Side-chain swaps in an antibody Fv directed at a bacterial YfcL family protein

The site on this YfcL family protein poses a mixed chemical problem. Its largely helical surface sets aliphatic and aromatic side chains among many carboxylates, so a binder must cover nonpolar patches while accommodating the charges beside them.

Target sequence: MQIERAENLLQWLLSEEDCENDDRRFYCSYLIAHTSLAMSDSVSDSNFFSTMAQSLLETLDKDKLSDQDKTGINSLWLEACDL

Starting Fv: VH: EVQLVESGGGLVQPGGSLRLSCAASGFNFKYAWIHWVRQSPGKGLEWVARILILVNSARYADSVKGRFTISADTSKNTAYLQMNSLRAEDTAIYYCSRASVGRYMALGYWGQGTLVTVSS VL: DIQMTQSPILLSASVGDRVTITCRASQDIRSALAWYQQRTNGSPRLLIYSGSSLYSGVPSRFSGSRSGTDFTLTISSLQPEDEADYYCQQHFSSIYTFGAGTKVEIK

All structures and effects described here come from computational prediction of the interface, and none is measured. Numbering runs sequentially along each chain and follows no antibody scheme. Residues marked heavy or light belong to the Fv, and all others to the target. Each mutant is built on, and compared with, the best design so far, called the incumbent.

1. The mutant with heavy Gly102 to Arg and light Arg30 to Leu is predicted to be a far weaker binder than the incumbent. In the incumbent, heavy Gly102 in CDR-H3 grazes target Ala33 and Leu37, while light Arg30 in CDR-L1 forms salt bridges with Asp23 and Asp69 and lies against Phe26. Leucine cannot pair with carboxylates, and arginine may crowd the glycine site. The mutant cannot be placed reliably, so both explanations are tentative.

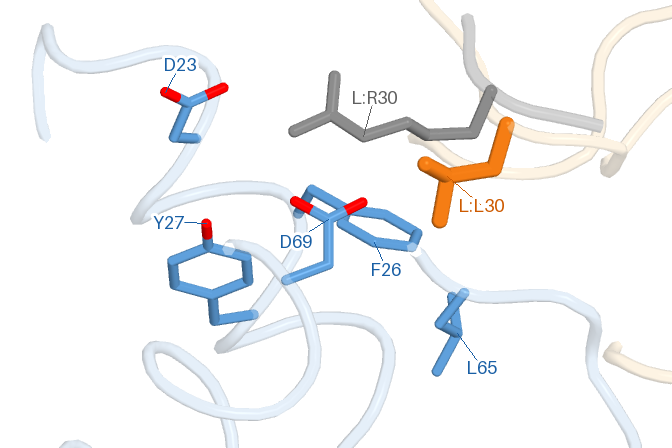
Light Arg30 to Leu is laid onto the earlier pose near target Asp23, Phe26 and Asp69, with the old side chain gray, the new one orange and target residues blue. In every panel, a dashed line is a polar contact in that particular model; the discussion ignores those that don't recur across predictions.

2. If heavy Trp33 to Asn and light Gln27 to Leu are tested together, they are expected to come out behind the incumbent. The CDR-H1 tryptophan covers target Ile32 and Ser36 and hydrogen-bonds to the latter, while the CDR-L1 glutamine hydrogen-bonds to Asp22. Neither replacement keeps a lasting contact. Asparagine is probably too small to stand in for the indole, and leucine has no polar group to offer.

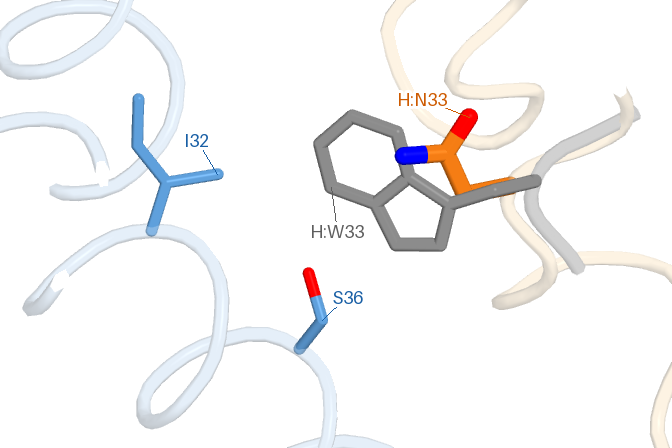
Heavy Trp33 to Asn is shown with target Ile32 and Ser36.

3. Heavy Arg50 to Ile and heavy Ser57 to Asp, placed in the incumbent, shift predicted binding unfavorably. Both lie in CDR-H2. Isoleucine gives up the salt bridge to target Glu17, and aspartate only brushes Leu14, against which serine rests. The pose moves, and heavy Leu52, Leu54 and Val55 lose nonpolar contacts. Removing a positive charge while adding a negative one plausibly suits this acidic surface poorly.

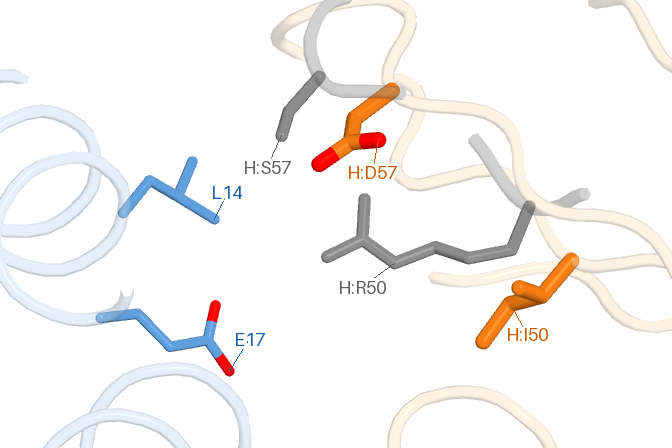
Heavy Arg50 to Ile and heavy Ser57 to Asp are shown with target Leu14 and Glu17.

4. The mutant with heavy Leu54 to Val and light Arg30 to Thr is modelled as a much weaker binder than the incumbent. Valine shortens the CDR-H2 side chain that meets target Met39, and threonine lacks the charge and reach with which arginine engages Asp23 and Asp69. No dependable pose emerges, so the new contacts are unknown and either swap could be responsible.

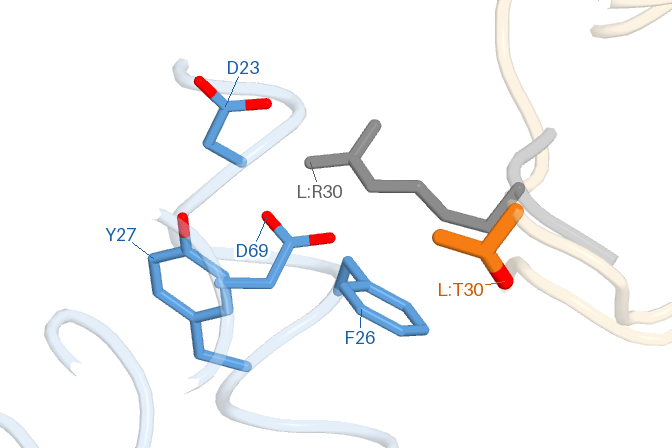
Light Arg30 to Thr is laid onto the earlier pose near target Asp23, Phe26 and Asp69.

5. Tested together, heavy Arg59 to Phe and light Phe92 to Trp are expected to trail the incumbent. The CDR-H2 arginine hydrogen-bonds to the backbone of target Leu14 and pairs with Glu17 and Asp18, whereas phenylalanine makes no lasting contact. In CDR-L3, tryptophan still meets target Phe26. The pose shifts and heavy Arg50 also parts from Glu17, which suggests a cost in lost charge pairing, although neither swap is isolated.

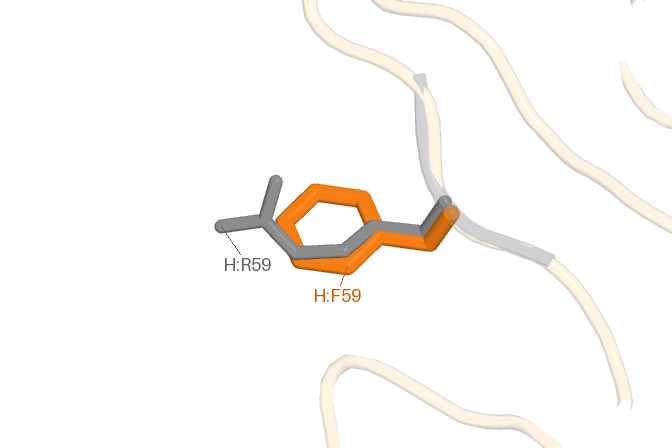
Heavy Arg59 to Phe is shown with the old binder laid onto the new pose and no target residue near enough to draw.

6. Heavy Leu54 to Trp moves predicted binding in the unfavorable direction. The indole leaves target Met39 for Glu7, Leu10 and Gln11. As the pose shifts, heavy Leu52 and Val55 lose Leu10 and heavy Arg50 loses Glu17, although heavy Asn28 and Lys30 gain contacts. The larger ring appears to displace its neighbors from surface they already cover.

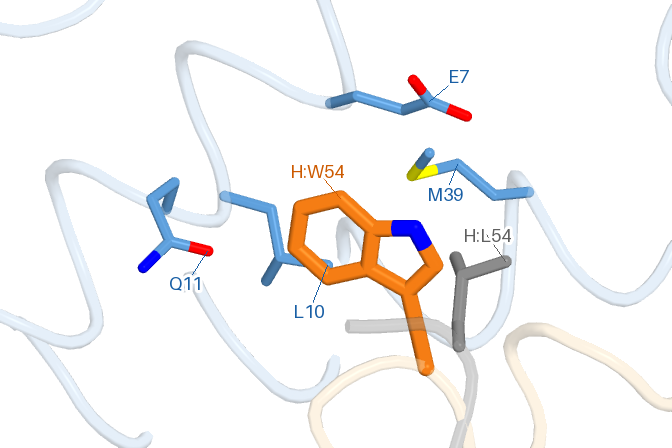
Heavy Leu54 to Trp is shown with target Glu7, Leu10, Gln11 and Met39.

7. The mutant with heavy Leu52 to Glu and light Phe92 to Trp is computed to be a far weaker binder than the incumbent. The original side chains make nonpolar contacts with target Leu10 and Phe26, respectively. A carboxylate would be costly to bury against Leu10, and tryptophan adds bulk beside Phe26. These remain inferences, since the modelled complex is too uncertain to yield contacts.

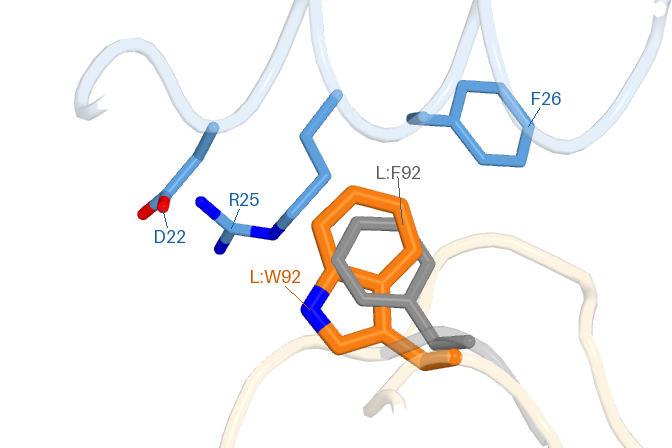
Light Phe92 to Trp is shown with target Asp22, Arg25 and Phe26.

8. If heavy Arg50 to Tyr and heavy Leu54 to His are tested, they are expected to finish far behind the incumbent. Tyrosine only skims target Glu17, without the salt bridge. Histidine retains Met39 and reaches Glu7, but is more polar than leucine. Elsewhere, heavy Met105 loses Ala33 and heavy Tyr104 gains Tyr30. These modest changes do not fully explain so large a decline.

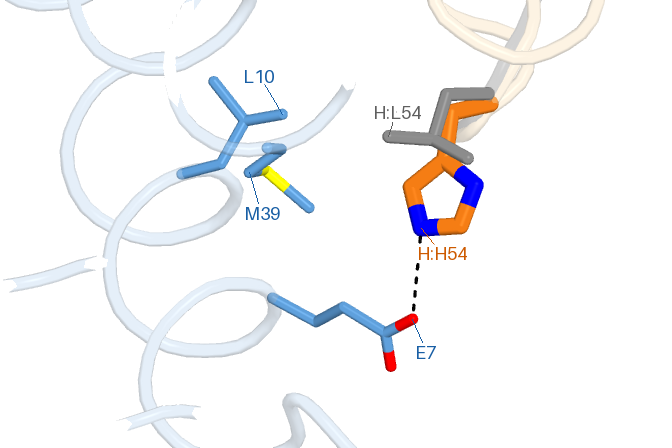
Heavy Leu54 to His is shown with target Glu7, Leu10 and Met39.

9. Heavy Ser57 to Asn, placed in the incumbent, shifts predicted binding favorably. Asparagine rests against target Leu14 as serine does, and may cover it better without the charge of aspartate. The contacts alone do not explain the gain. Heavy Arg50 even loses its salt bridge to Glu17, so that pairing appears dispensable here. This mutant becomes the incumbent.

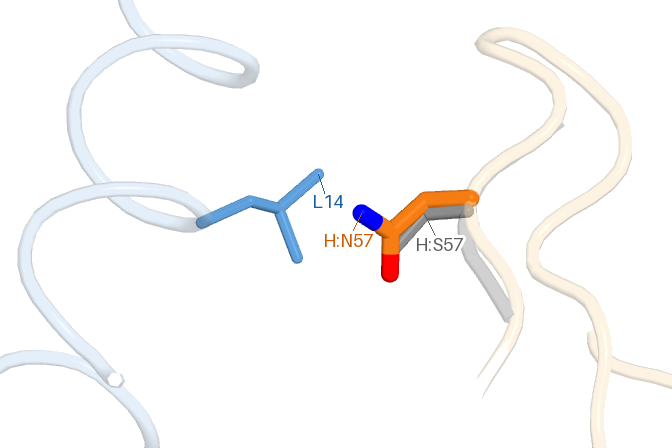
Heavy Ser57 to Asn is shown with target Leu14.

10. The mutant with heavy Gly102 to His and light Phe92 to Tyr is a weaker predicted binder than the incumbent. Histidine, like glycine, makes only glancing contact with target Leu37, and tyrosine keeps the contact with Phe26. With the partners unchanged, the contacts give no reason for the loss, and it cannot be assigned to either swap from this mutant alone.

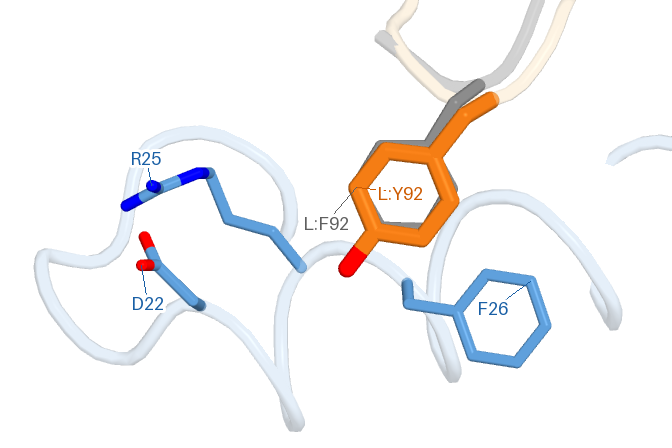
Light Phe92 to Tyr is shown with target Asp22, Arg25 and Phe26.

11. Light Arg30 to Lys with light Ser94 to Lys is expected to come out behind the incumbent. Light Lys30 preserves the salt bridges to target Asp23 and Asp69 and the contact with Phe26. In CDR-L3, where serine scarcely reaches Glu17, light Lys94 lies along that residue and pairs with Asp18. The added contacts leave the loss unexplained, though the cost of desolvating another charge may contribute.

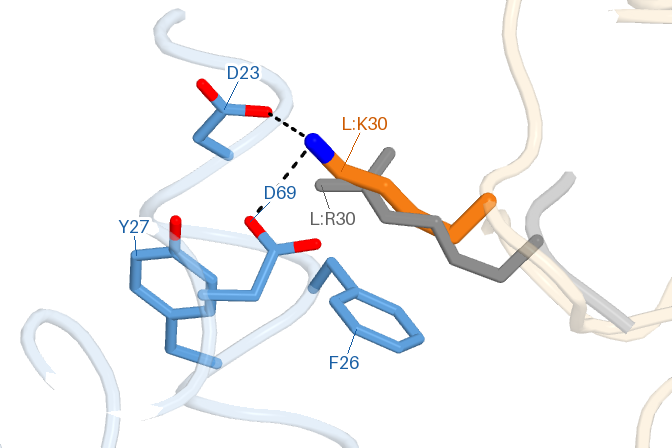
Light Arg30 to Lys is shown with target Asp23, Phe26, Tyr27 and Asp69.

12. Light Phe92 to Tyr on its own shifts predicted binding unfavorably. Both rings meet target Phe26, so the difference presumably lies in the hydroxyl, which gains no hydrogen bond to the target to repay any lost solvation. This swap could therefore account for the decline in mutant 10, leaving the effect of heavy His102 open.

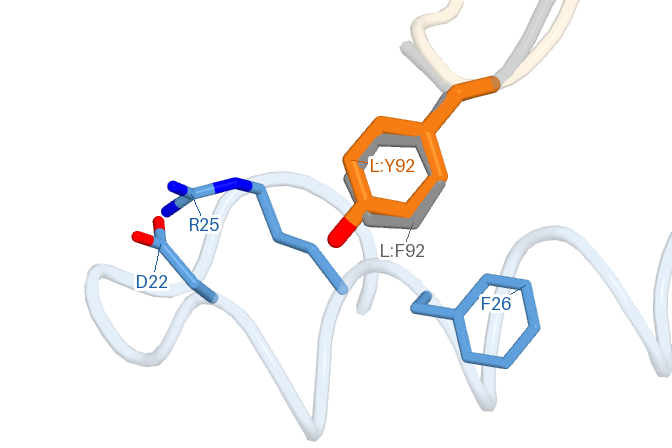
Light Phe92 to Tyr is shown beside target Phe26, Asp22 and Arg25.

13. The mutant with light Phe92 to Tyr and light Ser93 to Gly is modelled as a far weaker binder than the incumbent. Tyrosine again meets target Phe26, while glycine loses the serine's marginal contact with Arg25. The deficit exceeds that of tyrosine alone, implicating the glycine in this background. So small a contact hardly explains it, but a more flexible CDR-L3 might.

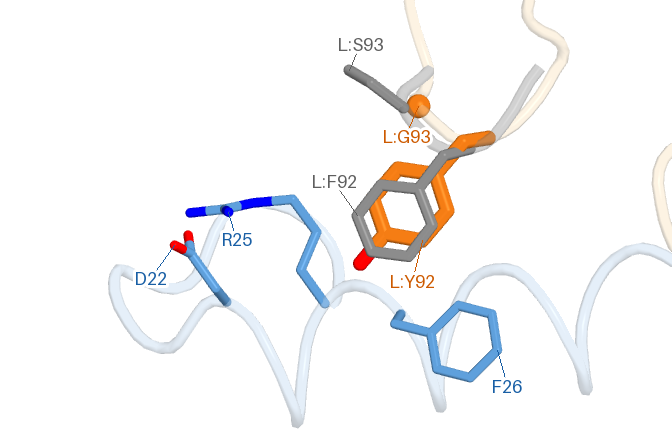
Light Phe92 to Tyr and light Ser93 to Gly are shown with target Asp22, Arg25 and Phe26.

14. If heavy Trp33 to Ser and light Phe92 to Gln are tested, they are expected to fall far behind the incumbent. Serine keeps none of the indole's contacts with target Ile32 and Ser36. Glutamine still touches Phe26, but offers a polar amide in place of a ring. Heavy Leu52 also moves from Leu10 to Leu14, and heavy Arg103 loses its salt bridge to Asp63. Removing aromatic surface from both chains is the likely cause.

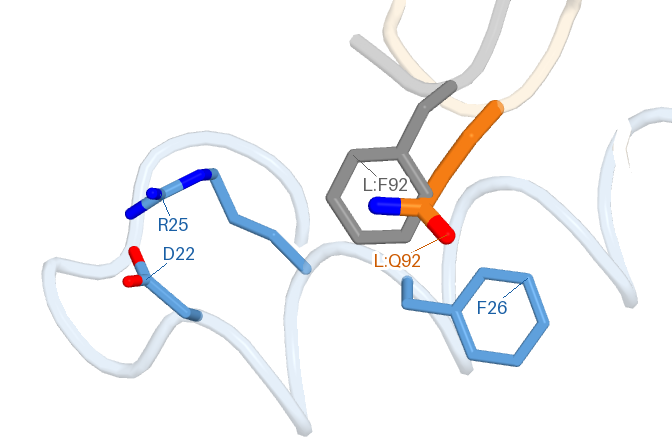
Light Phe92 to Gln is shown with target Asp22, Arg25 and Phe26.

15. Heavy Met105 to Phe, placed in the incumbent, changes predicted binding for the worse. This CDR-H3 methionine lies against target Ala33. Phenylalanine keeps that contact and adds Ser29, so lost contact is not the explanation. A rigid ring may fit this helix face less comfortably than a flexible thioether chain.

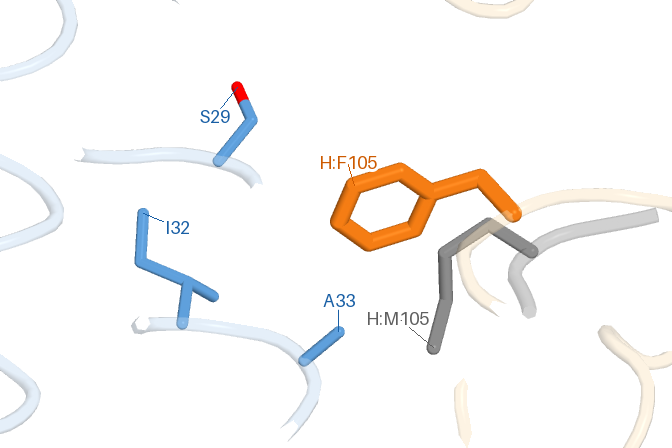
Heavy Met105 to Phe is shown with target Ser29, Ile32 and Ala33.

16. The mutant with light Ala32 to Phe and light Tyr55 to Gln is predicted to be a stronger binder than the incumbent. In CDR-L1, alanine makes no lasting contact, whereas phenylalanine reaches target Phe26, Tyr30 and Asp63. Light position 55, in CDR-L2, holds no contact before or after. Filling vacant space beside the target's aromatic rings is the likelier source of the gain, though it is not isolated. Both swaps are carried forward.

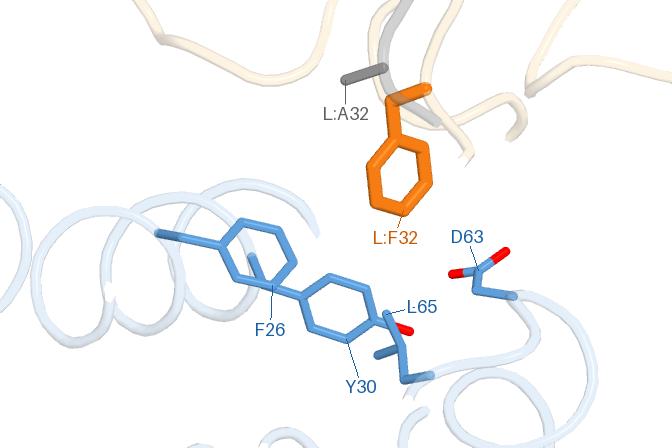
Light Ala32 to Phe is shown with target Phe26, Tyr30, Asp63 and Leu65.

17. Tested together, heavy Gly102 to His and light Ser94 to Tyr are expected to come out ahead of the incumbent. Histidine now settles against target Leu37, and a backbone hydrogen bond links it to Lys62, unlike in mutant 10. Tyrosine extends across Glu17 and Arg25, where serine only grazes Glu17. Both swaps enlarge a marginal contact, so neither can take sole credit, and both enter the incumbent.

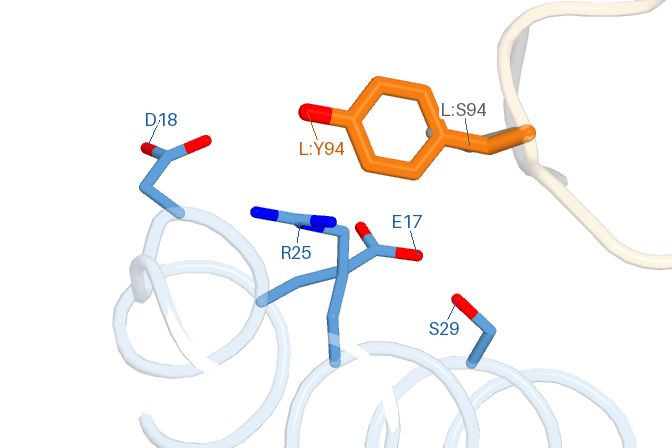
Light Ser94 to Tyr is shown with target Glu17, Asp18, Arg25 and Ser29.

18. Light Arg30 to Gly, placed in the incumbent, shifts predicted binding very unfavorably. The salt bridges to target Asp23 and Asp69 vanish, along with the contact with Phe26. Heavy Arg59 also loses Asp18, and heavy Tyr104 trades its Phe26 contact and its hydrogen bond to the Tyr30 backbone for Asp63. This single swap suggests that the arginine helps seat the whole interface, consistent with mutants 1 and 4.

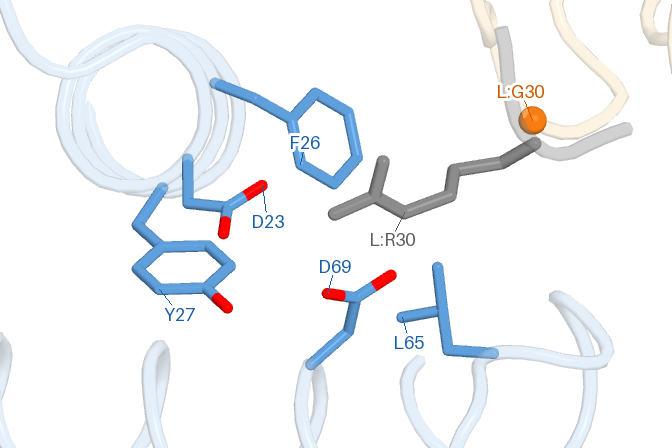
Light Arg30 to Gly is shown with target Asp23, Phe26, Leu65 and Asp69.

The best design overall is mutant 17, which carries heavy Asn57 and His102 with light Phe32, Gln55 and Tyr94. It is predicted to bind far better than the starting Fv, and its interface is modelled with confidence.

Final Fv: VH: EVQLVESGGGLVQPGGSLRLSCAASGFNFKYAWIHWVRQSPGKGLEWVARILILVNNARYADSVKGRFTISADTSKNTAYLQMNSLRAEDTAIYYCSRASVHRYMALGYWGQGTLVTVSS VL: DIQMTQSPILLSASVGDRVTITCRASQDIRSFLAWYQQRTNGSPRLLIYSGSSLQSGVPSRFSGSRSGTDFTLTISSLQPEDEADYYCQQHFSYIYTFGAGTKVEIK

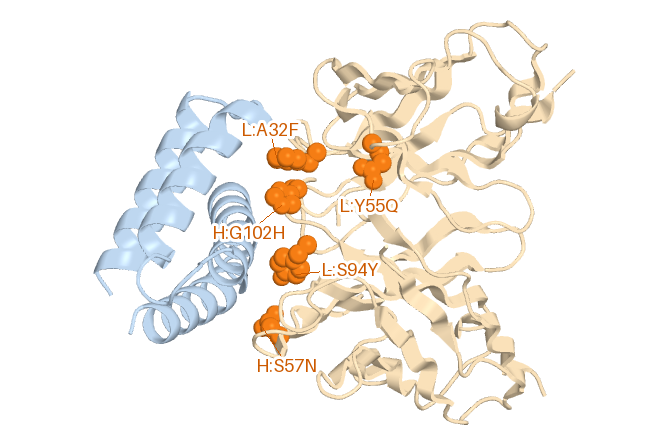
The final complex is shown with the target pale blue, the binder pale orange and the side chains that differ from the start as orange spheres.

For this target, the predictions favor long cationic side chains at the acidic patches: arginine at light 30 for Asp23 and Asp69 and, on less direct evidence, at heavy 59 for Glu17 and Asp18. They favor aromatic cover elsewhere, with light Phe32 and Phe92 around target Phe26, heavy Trp33 over Ile32 and Ser36, and heavy Tyr104 along Phe26, Tyr30 and Ala33. Aliphatic heavy Leu52, Leu54 and Val55 suit target Leu10 and Met39, flexible heavy Met105 suits Ala33, and neutral heavy Asn57 suits Leu14. Larger residues appear useful where small ones leave room, as with heavy His102 and light Tyr94, although that gain is seen only for the pair.

The predictions disfavor removing the charge at light 30, adding a hydroxyl at light 92, and putting bulky rings at heavy 54 or 105. Paired swaps also argue against shrinking heavy Trp33, placing carboxylates against the target's leucines, and introducing glycine at light 93. Extra contacts alone do not ensure better predicted binding.